# Designing a minibinder against a DUF4259 domain-containing protein

An exposed phenylalanine, ringed by aspartates and glutamates, marks this site on a DUF4259 domain-containing protein. The binder is a 64-residue miniprotein that approaches it with two helices. All structures and changes in binding described here come from computation, and none has been checked by measurement.

Target sequence: MNEDGLPVAHPNFLKHFTADIYEDVANDLAPFGSDEGYDMIFSAAECRREVSAQTTVEELLDVADAPLNIDWDEAFDEDDASFDAALVVSAAFALIRLTGRIDKPGLDKALLALDVLIEDFGEEPELLQQKADLESWES

Starting binder: SRAEQLARARREIVKAEEQLRRLDEEEAREGAGSPDGPRRARFKRFLERKLVVKRELRAELEAA

Structure prediction before any mutation:
């Protein structure tokens, strides 16, 4: 745990995710500042022994007791996708923060999820930054 | 622990239910045609989906 209360980040996370939002626990649009993101990183950290270098975003959701019954190979359902999208984005950032890497299907789904959030909640600077940084992620 | 997971799910459900109530109060106060109406509707759908997911989790944890 760092002094701000978030689990200590893997060096690969810190090297790539340098914007202030990645340590902001009060901003609802920041990856660990929303209820979903804050709860995701702490739930995953509580079950750290079940999280490894091979854990996928889908598996992290299961470890954190937030399983989603979605198609990881397809776009989101348009009707009520924003909560599921928020969980996918939260799990993706939590996975990278804890392990320093992310599986390709999880990364691709998180990018689709950010598009859902941007469409539903607007082109907010925090969401655009998250999208840009995930697009440029190289494991 | 299961007890901690269940307590968390219960708190999240109560919070989401309170958030929906507040959104309904805001809608009643602001009336039809408010510029915030579409954004409020999207957030209500977000919360409704959250409640479905969290209530299912609660049921699984209580049954185990």
């Amino acid at each position: 745990m760092n002094e701000d209360g978030l689990p200590v980040a893997h060096p690969n996370f810190l090297k790539h995710f340098t914007a202030d939002i990645y340590e902001d626990v009060a901003n609802d649009l920041a990856p660990f500042g929303s209820d979903e993101g804050y709860d995701m990183i702490f739930s995953a950290a509580e079950c750290r022994r079940e999280v490894s270098a091979q854990t996928t975003v889908e598996e992290l959701l299961d470890v954190a007791d937030a399983p989603l019954n979605i198609d990881w190979d397809e776009a989101f359902d348009e009707d009520d996708a924003s909560f599921d999208a928020a969980l996918v984005v939260s799990a993706a950032f939590a996975l990278i923060r804890l392990t320093g890497r992310i599986d390709k299907p999880g990364l691709d789904k998180a990018l689709l999820a950010l598009d859902v959030l941007i469409e539903d909640f607007g082109e907010e600077p925090e969401l655009l930054q998250q999208k840009a940084d995930l697009e440029s992620w190289e494991s | 622990s299961r007890a901690e997971q269940l307590a968390r799910a219960r708190r999240e459900i109560v919070k989401a239910e309170e958030q929906l109530r507040r959104l309904d109060e805001e809608e009643a106060r602001e009336g039809a045609g408010s510029p915030d109406g579409p954004r409020r509707a999207r957030f209500k759908r977000f919360l409704e989906r959250k409640l479905v997911v969290k209530r299912e989790l609660r049921a699984e944890l209580e049954a185990a």

That phenylalanine is target F83, and at the start the binder's second helix surrounds it with F46, R49, K50 and V53. The first helix faces an acidic stretch that includes target D35, D39 and E46. Each design is built on the best so far, called the working design, and compared with it. Mutations always refer to the binder, and the target's residues are labelled as such.

1. E12Q gives higher predicted affinity. On the first helix, E12 sits near target D39, one negative charge beside another. Glutamine is about the same size but neutral, and it lies against target D35 and hydrogen-bonds to it. Elsewhere, binder R49 gains contact with target N69, while binder F46 loses target A86. Trading repulsion for a hydrogen bond probably explains the gain, and this becomes the working design.

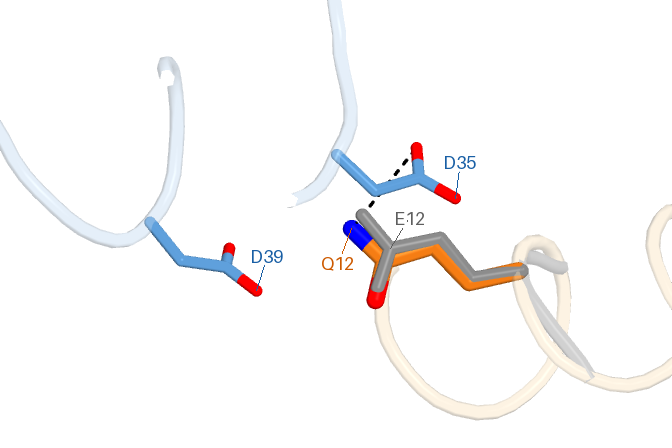
E12Q near target D35 and D39, with the old binder overlaid on the new pose; in the close-ups the old side chain is gray, the new one orange and the target's residues blue. Dashes in these pictures mark polar contacts in a single prediction; the discussion ignores those that don't recur across predictions.

2. With Q12R+L23M+D36G+K50R, predicted binding is greatly reduced, and no reliable bound arrangement emerges. Binder L23 and D36 have no lasting target contact, but Q12 bonds to target D35, and K50 forms salt bridges with target D35 and E36. Arginine may be too bulky at these sites, or glycine may loosen the second helix; the effects cannot be separated.

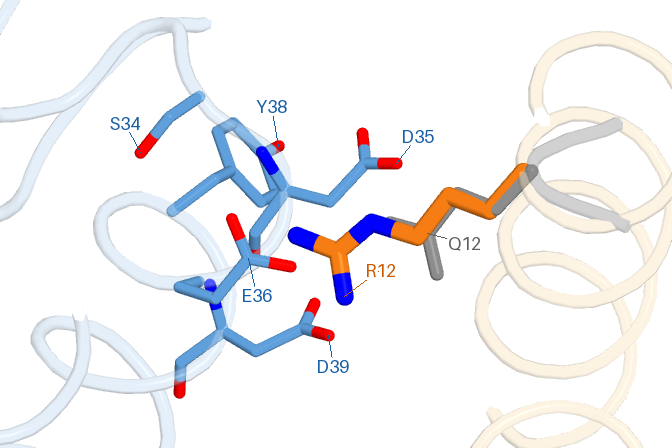
Q12R overlaid on the earlier pose, near target D35, E36, Y38 and D39.

3. K54E makes the modelled interaction much weaker and leaves the binder's placement uncertain. K54, on the second helix, pairs with target D39. Reversing its charge would turn that attraction into repulsion, a likely reason why one mutation costs so much.

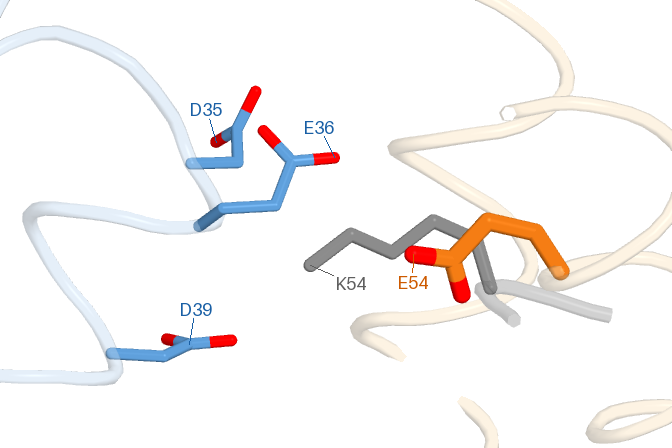
K54E with target D35, E36 and D39.

4. R8Y+Q19E+F43Y+R49H is expected to reduce affinity sharply, and the complex cannot be modelled with confidence. Binder R8 bridges to target D35 and D39, and R49 to target D80 and D84. Tyrosine and a mostly neutral histidine are poor substitutes for those charges. Q19E also puts an acid near target D28, and F43Y adds a hydroxyl to a ring resting on target F121, so any of the four could contribute.

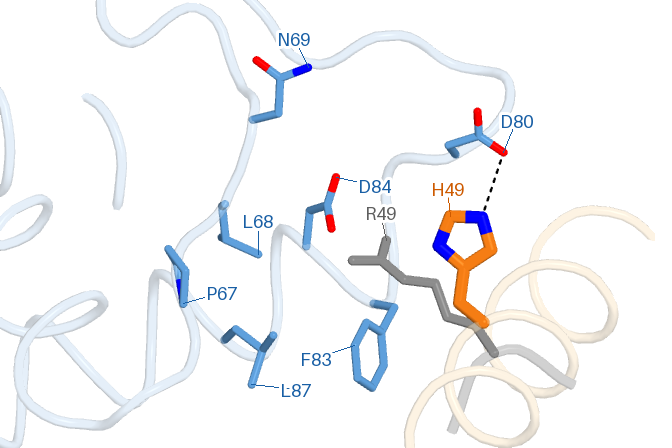
R49H with target P67, N69, D80, F83 and D84.

5. For F46H, predicted affinity is lower. Binder F46 nestles among target S82, F83 and F121. Histidine keeps those neighbours and adds hydrogen bonds to target S82 and the backbone of target F83. Extra bonds need not help: a polar ring must shed water to enter this aromatic patch, which may cost more than the bonds return.

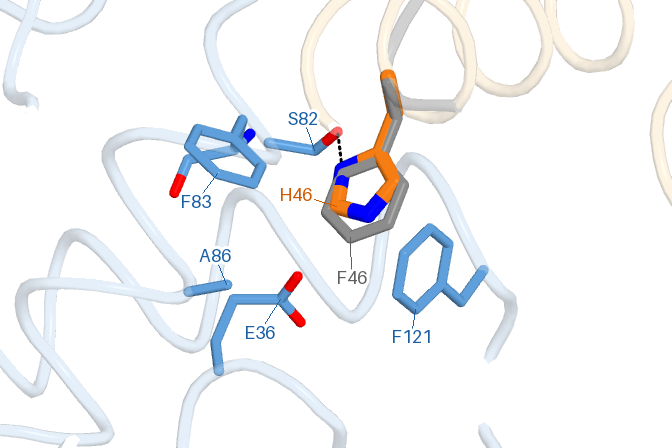
F46H among target S82, F83 and F121.

6. Predicted binding falls steeply with Q12I+R42W+K50M+K54G, and no dependable pose is found. The set removes Q12's hydrogen bond and the charges that pair binder R42 with target D120, K50 with target D35 and E36, and K54 with target D39. The target's carboxylates would probably be left facing side chains that cannot satisfy them.

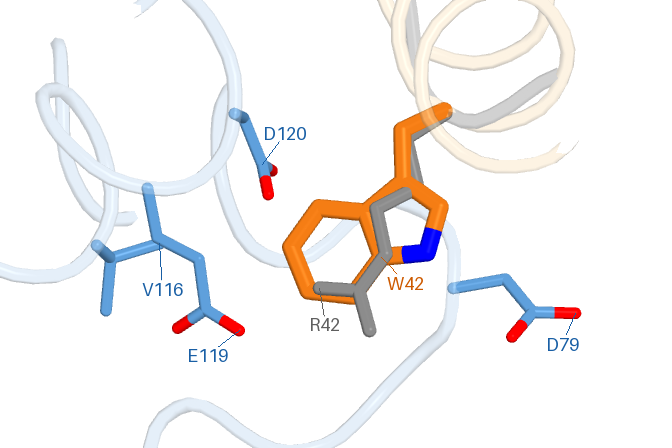
R42W overlaid on the earlier pose, near target D79, E119 and D120.

7. K50Y alone gives much lower predicted affinity, with the binding geometry unresolved. Lysine does two jobs here: its hydrocarbon stem lies on target F83, and its charged tip reaches target D35 and E36. Tyrosine could offer the nonpolar surface, but it lacks the charge and may be too broad for the space.

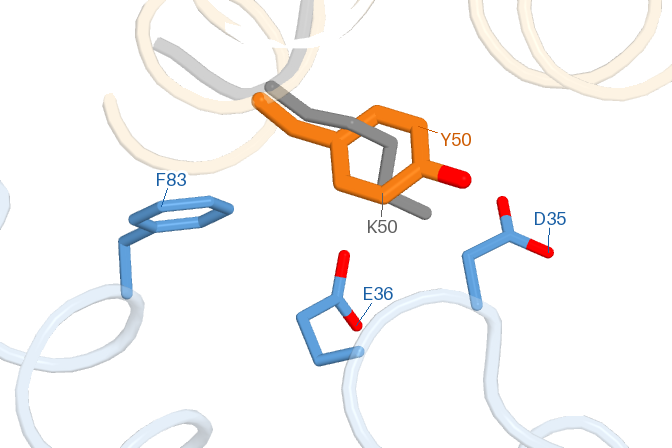
K50Y overlaid on the earlier pose, with target D35, E36 and F83.

8. Under R8L+K15F+R39M+R45K, the modelled interaction gets far weaker and has no trustworthy pose. In the working design, K15 pairs with target D28, R39 leans on target D120, and R45 on target D79 and D80. Only position 45 keeps its charge, and R8's ionic pairing goes too. The combined loss of positive charge is a plausible cause.

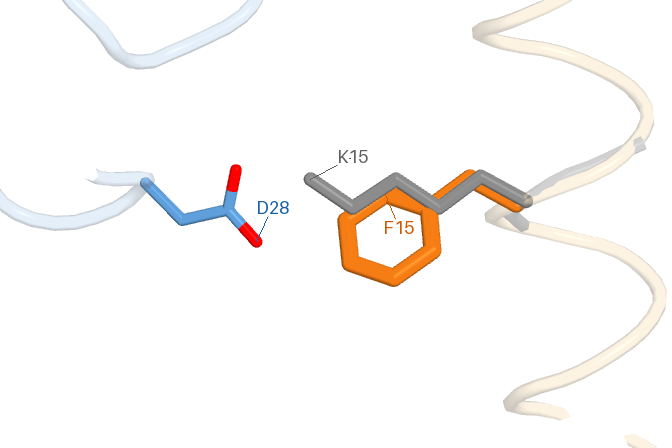
K15F overlaid on the earlier pose, beside target D28.

9. Q5N+R42Q+R45A+F46Y greatly reduces predicted binding, leaving the binder without a convincing position. Binder Q5 only grazes target E46, so the second helix is the likelier source of trouble. There the mutations remove charges facing target D79, D80 and D120 and bring a hydroxyl into the aromatic patch.

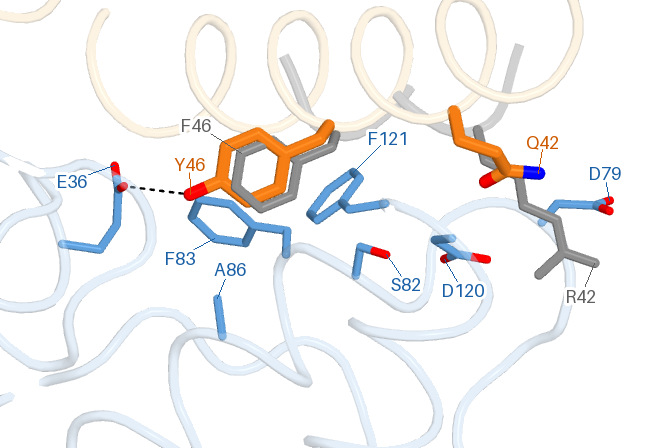
F46Y and R42Q near target D79, S82, F83, D120 and F121.

10. R39Q+R42K+F43L+F46L is expected to lower affinity a great deal, and its docking is uncertain. Binder F43 and F46 together cover target F121, and smaller leucines may not fill the same space. Both arginines beside target D120 change as well, so this is not a clean test of the rings.

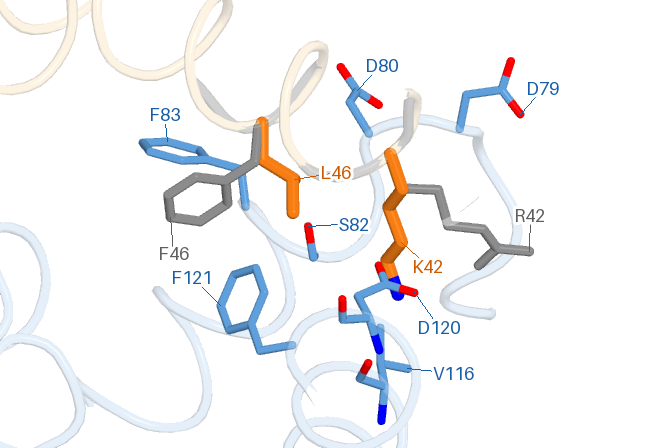
F46L and R42K overlaid on the earlier pose, near target S82, F83, D120 and F121.

11. After Q12N, the modelled interaction is weaker. Asparagine keeps the amide but is one carbon shorter. It hydrogen-bonds to target D39 and gives up glutamine's contact with target D35. Binder R49 also loses its hold on target N69 and the backbone of target P67, while binder F46 regains target A86. Reach seems to matter at position 12, along with polarity.

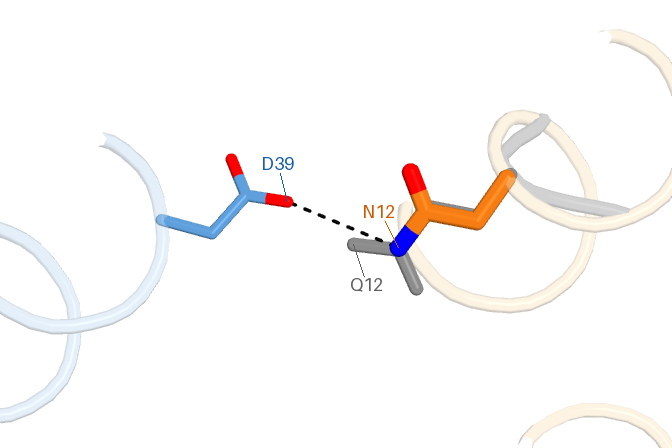
Q12N beside target D39, with the old binder overlaid on the new pose.

12. Predicted affinity is far lower for R8F, which yields no credible complex. R8 rests on target Y38 while pairing with target D35 and D39. A phenyl ring might suit the tyrosine, but it offers the aspartates nothing, suggesting that the charge is the important part.

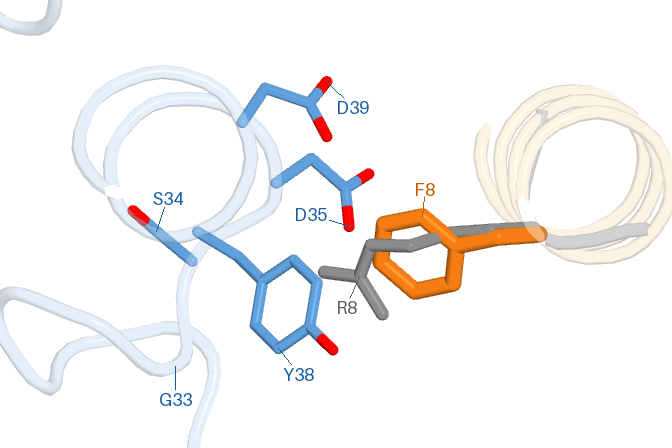
R8F overlaid on the earlier pose, near target D35, Y38 and D39.

13. With R8Q+R39I+R45S+R49Q, predicted binding drops heavily and the pose is in doubt. All four arginines become neutral. Glutamine can still donate hydrogen bonds, but it cannot reproduce the salt bridges of R8 or R49. The result fits a broad need for positive charge without ranking these positions.

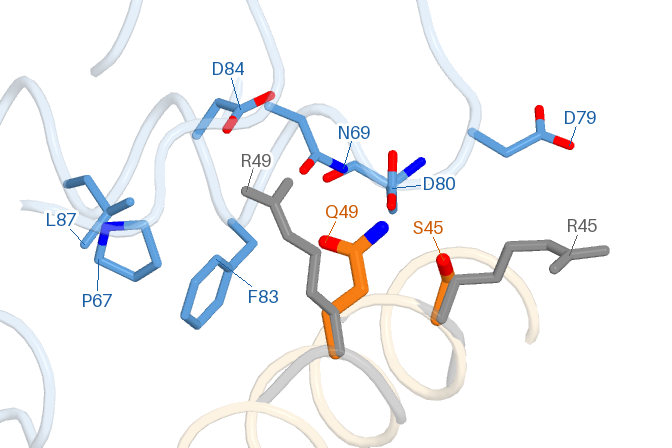
R49Q and R45S overlaid on the earlier pose, near target N69, D79, D80, F83 and D84.

14. R8M is expected to reduce affinity substantially. Methionine is long and flexible like arginine, yet it keeps no stable contact with the target, losing target D35, Y38 and D39. The binder shifts, and its F46 picks up target A86. Together with R8F, this suggests that nonpolar bulk cannot replace the charge.

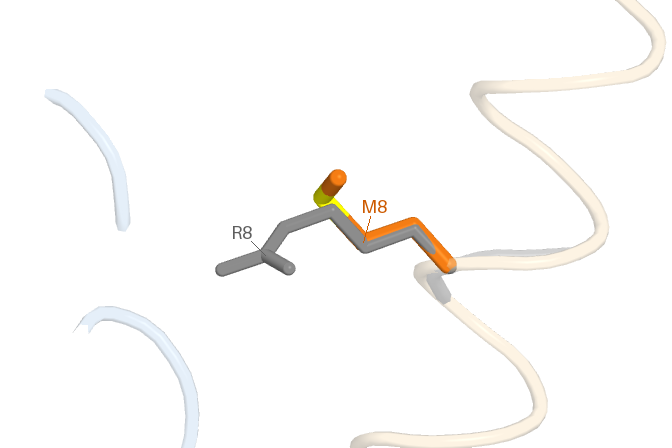
R8M, with the old binder overlaid on the new pose and no target residue close enough to draw.

15. The modelled interaction becomes much weaker with Q12R+K15R+F46W+K54L, and no pose can be relied on. The added arginines face target D35 and D28, which sounds favourable. However, tryptophan may crowd target F83 and F121, and leucine cannot pair with target D39 as K54 does. The individual effects remain unknown.

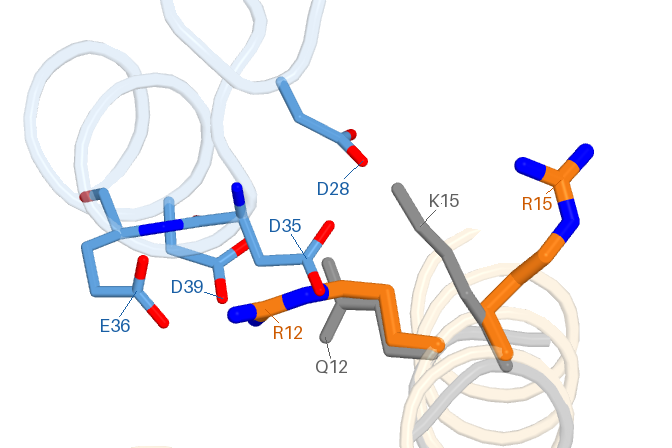
Q12R and K15R overlaid on the earlier pose, with target D28, D35, E36 and D39.

16. Q12R+F46N+K50S+K54E brings far lower predicted affinity and an unsettled binding mode. It includes K54E, already very costly alone in the predictions. The small polar residues at 46 and 50 would also strip cover from target F83. Q12R never appears alone, so its own effect stays open.

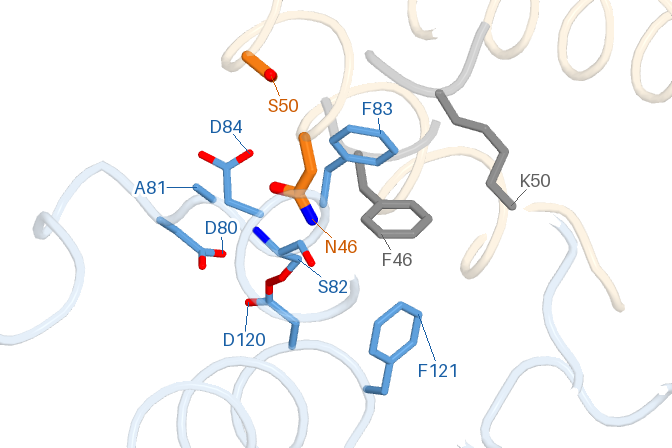
F46N and K50S near target S82, F83, D84 and F121.

17. With E4V+Q5K+P38A+R42K, predicted binding is improved. Where Q5 only brushes target E46, K5 forms a salt bridge, and K42 keeps arginine's contact and ionic pairing with target D120. Positions 4 and 38 make no persistent target contact before or after, though removing an acid and replacing a proline could help overall charge and helix stability. The new bridge is an appealing explanation, but it is not tested alone. All four mutations pass into the working design.

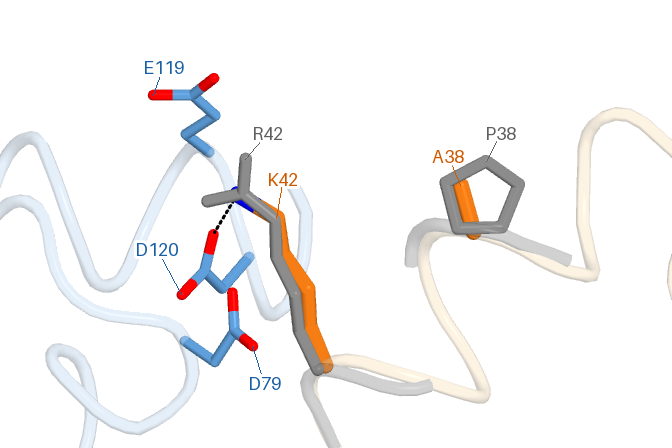
R42K and P38A with target D79, E119 and D120.

18. E48R lowers predicted affinity. Neither side chain at this second-helix position holds on to the target. Elsewhere, binder K50 settles against target D35, and binder E60 comes near the like-charged target D65. These small changes do not clearly explain the loss, but added positive charge is evidently no guarantee of a gain.

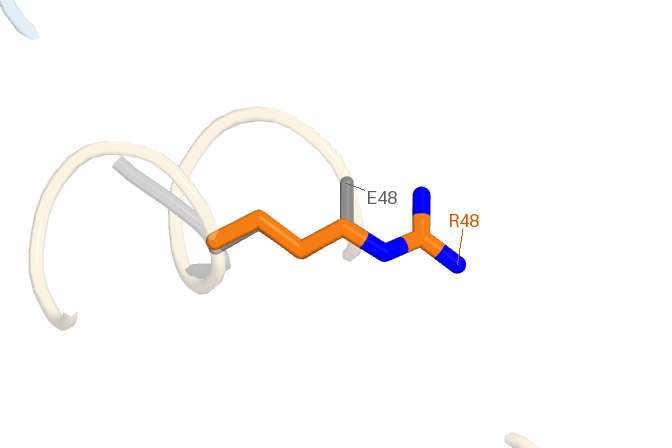
E48R, with no target residue close enough to draw.

19. For E60L, predicted binding is greatly reduced. Position 60 has no consistent target contact in either form, yet the first helix changes partners. Binder K5 moves from target E46 to target D65, and binder R8 lets go of target D35 and Y38 and engages target S43 and E46. That rearrangement may account for the loss, though the contacts do not show why leucine triggers it.

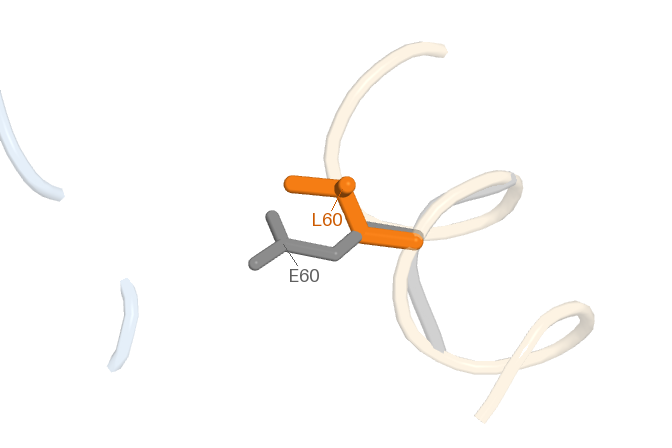
E60L, with the old binder overlaid on the new pose and no target residue close enough to draw.

The best overall is design 17, which carries E4V+Q5K+E12Q+P38A+R42K relative to the start. Its predicted binding is much stronger than the starting binder's, and its interface is modelled with confidence.

Final binder: SRAVKLARARRQIVKAEEQLRRLDEEEAREGAGSPDGARRAKFKRFLERKLVVKRELRAELEAA

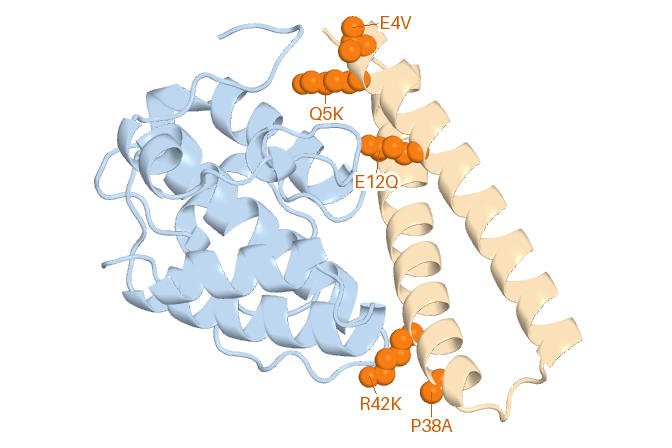
The final complex, with the target pale blue, the binder pale orange and the side chains that differ from the start shown as orange spheres.

The predictions favor a binder that covers the target's aromatic patch and meets the surrounding acids with well-placed positive charges. At the centre, they prefer phenylalanine to histidine at binder position 46, against target F83 and F121, with binder F43 and V53 completing the nonpolar cover. The clearest charge requirements are binder R8 at target D35 and D39, K50 at target D35 and E36, and K54 at target D39. Position 12 does best with glutamine, a neutral amide long enough to lie against target D35 and, in the final model, bond to target D39.

Less directly tested are binder K5 at target E46, K15 at target D28, R39 and K42 at target D120, R45 at target D79 and D80, and R49 at target D80 and D84. The predictions argue against acids at binder positions 12 and 54, uncharged bulk in place of R8 or K50, and assuming that residues off the interface, such as binder E48 and E60, are free to change.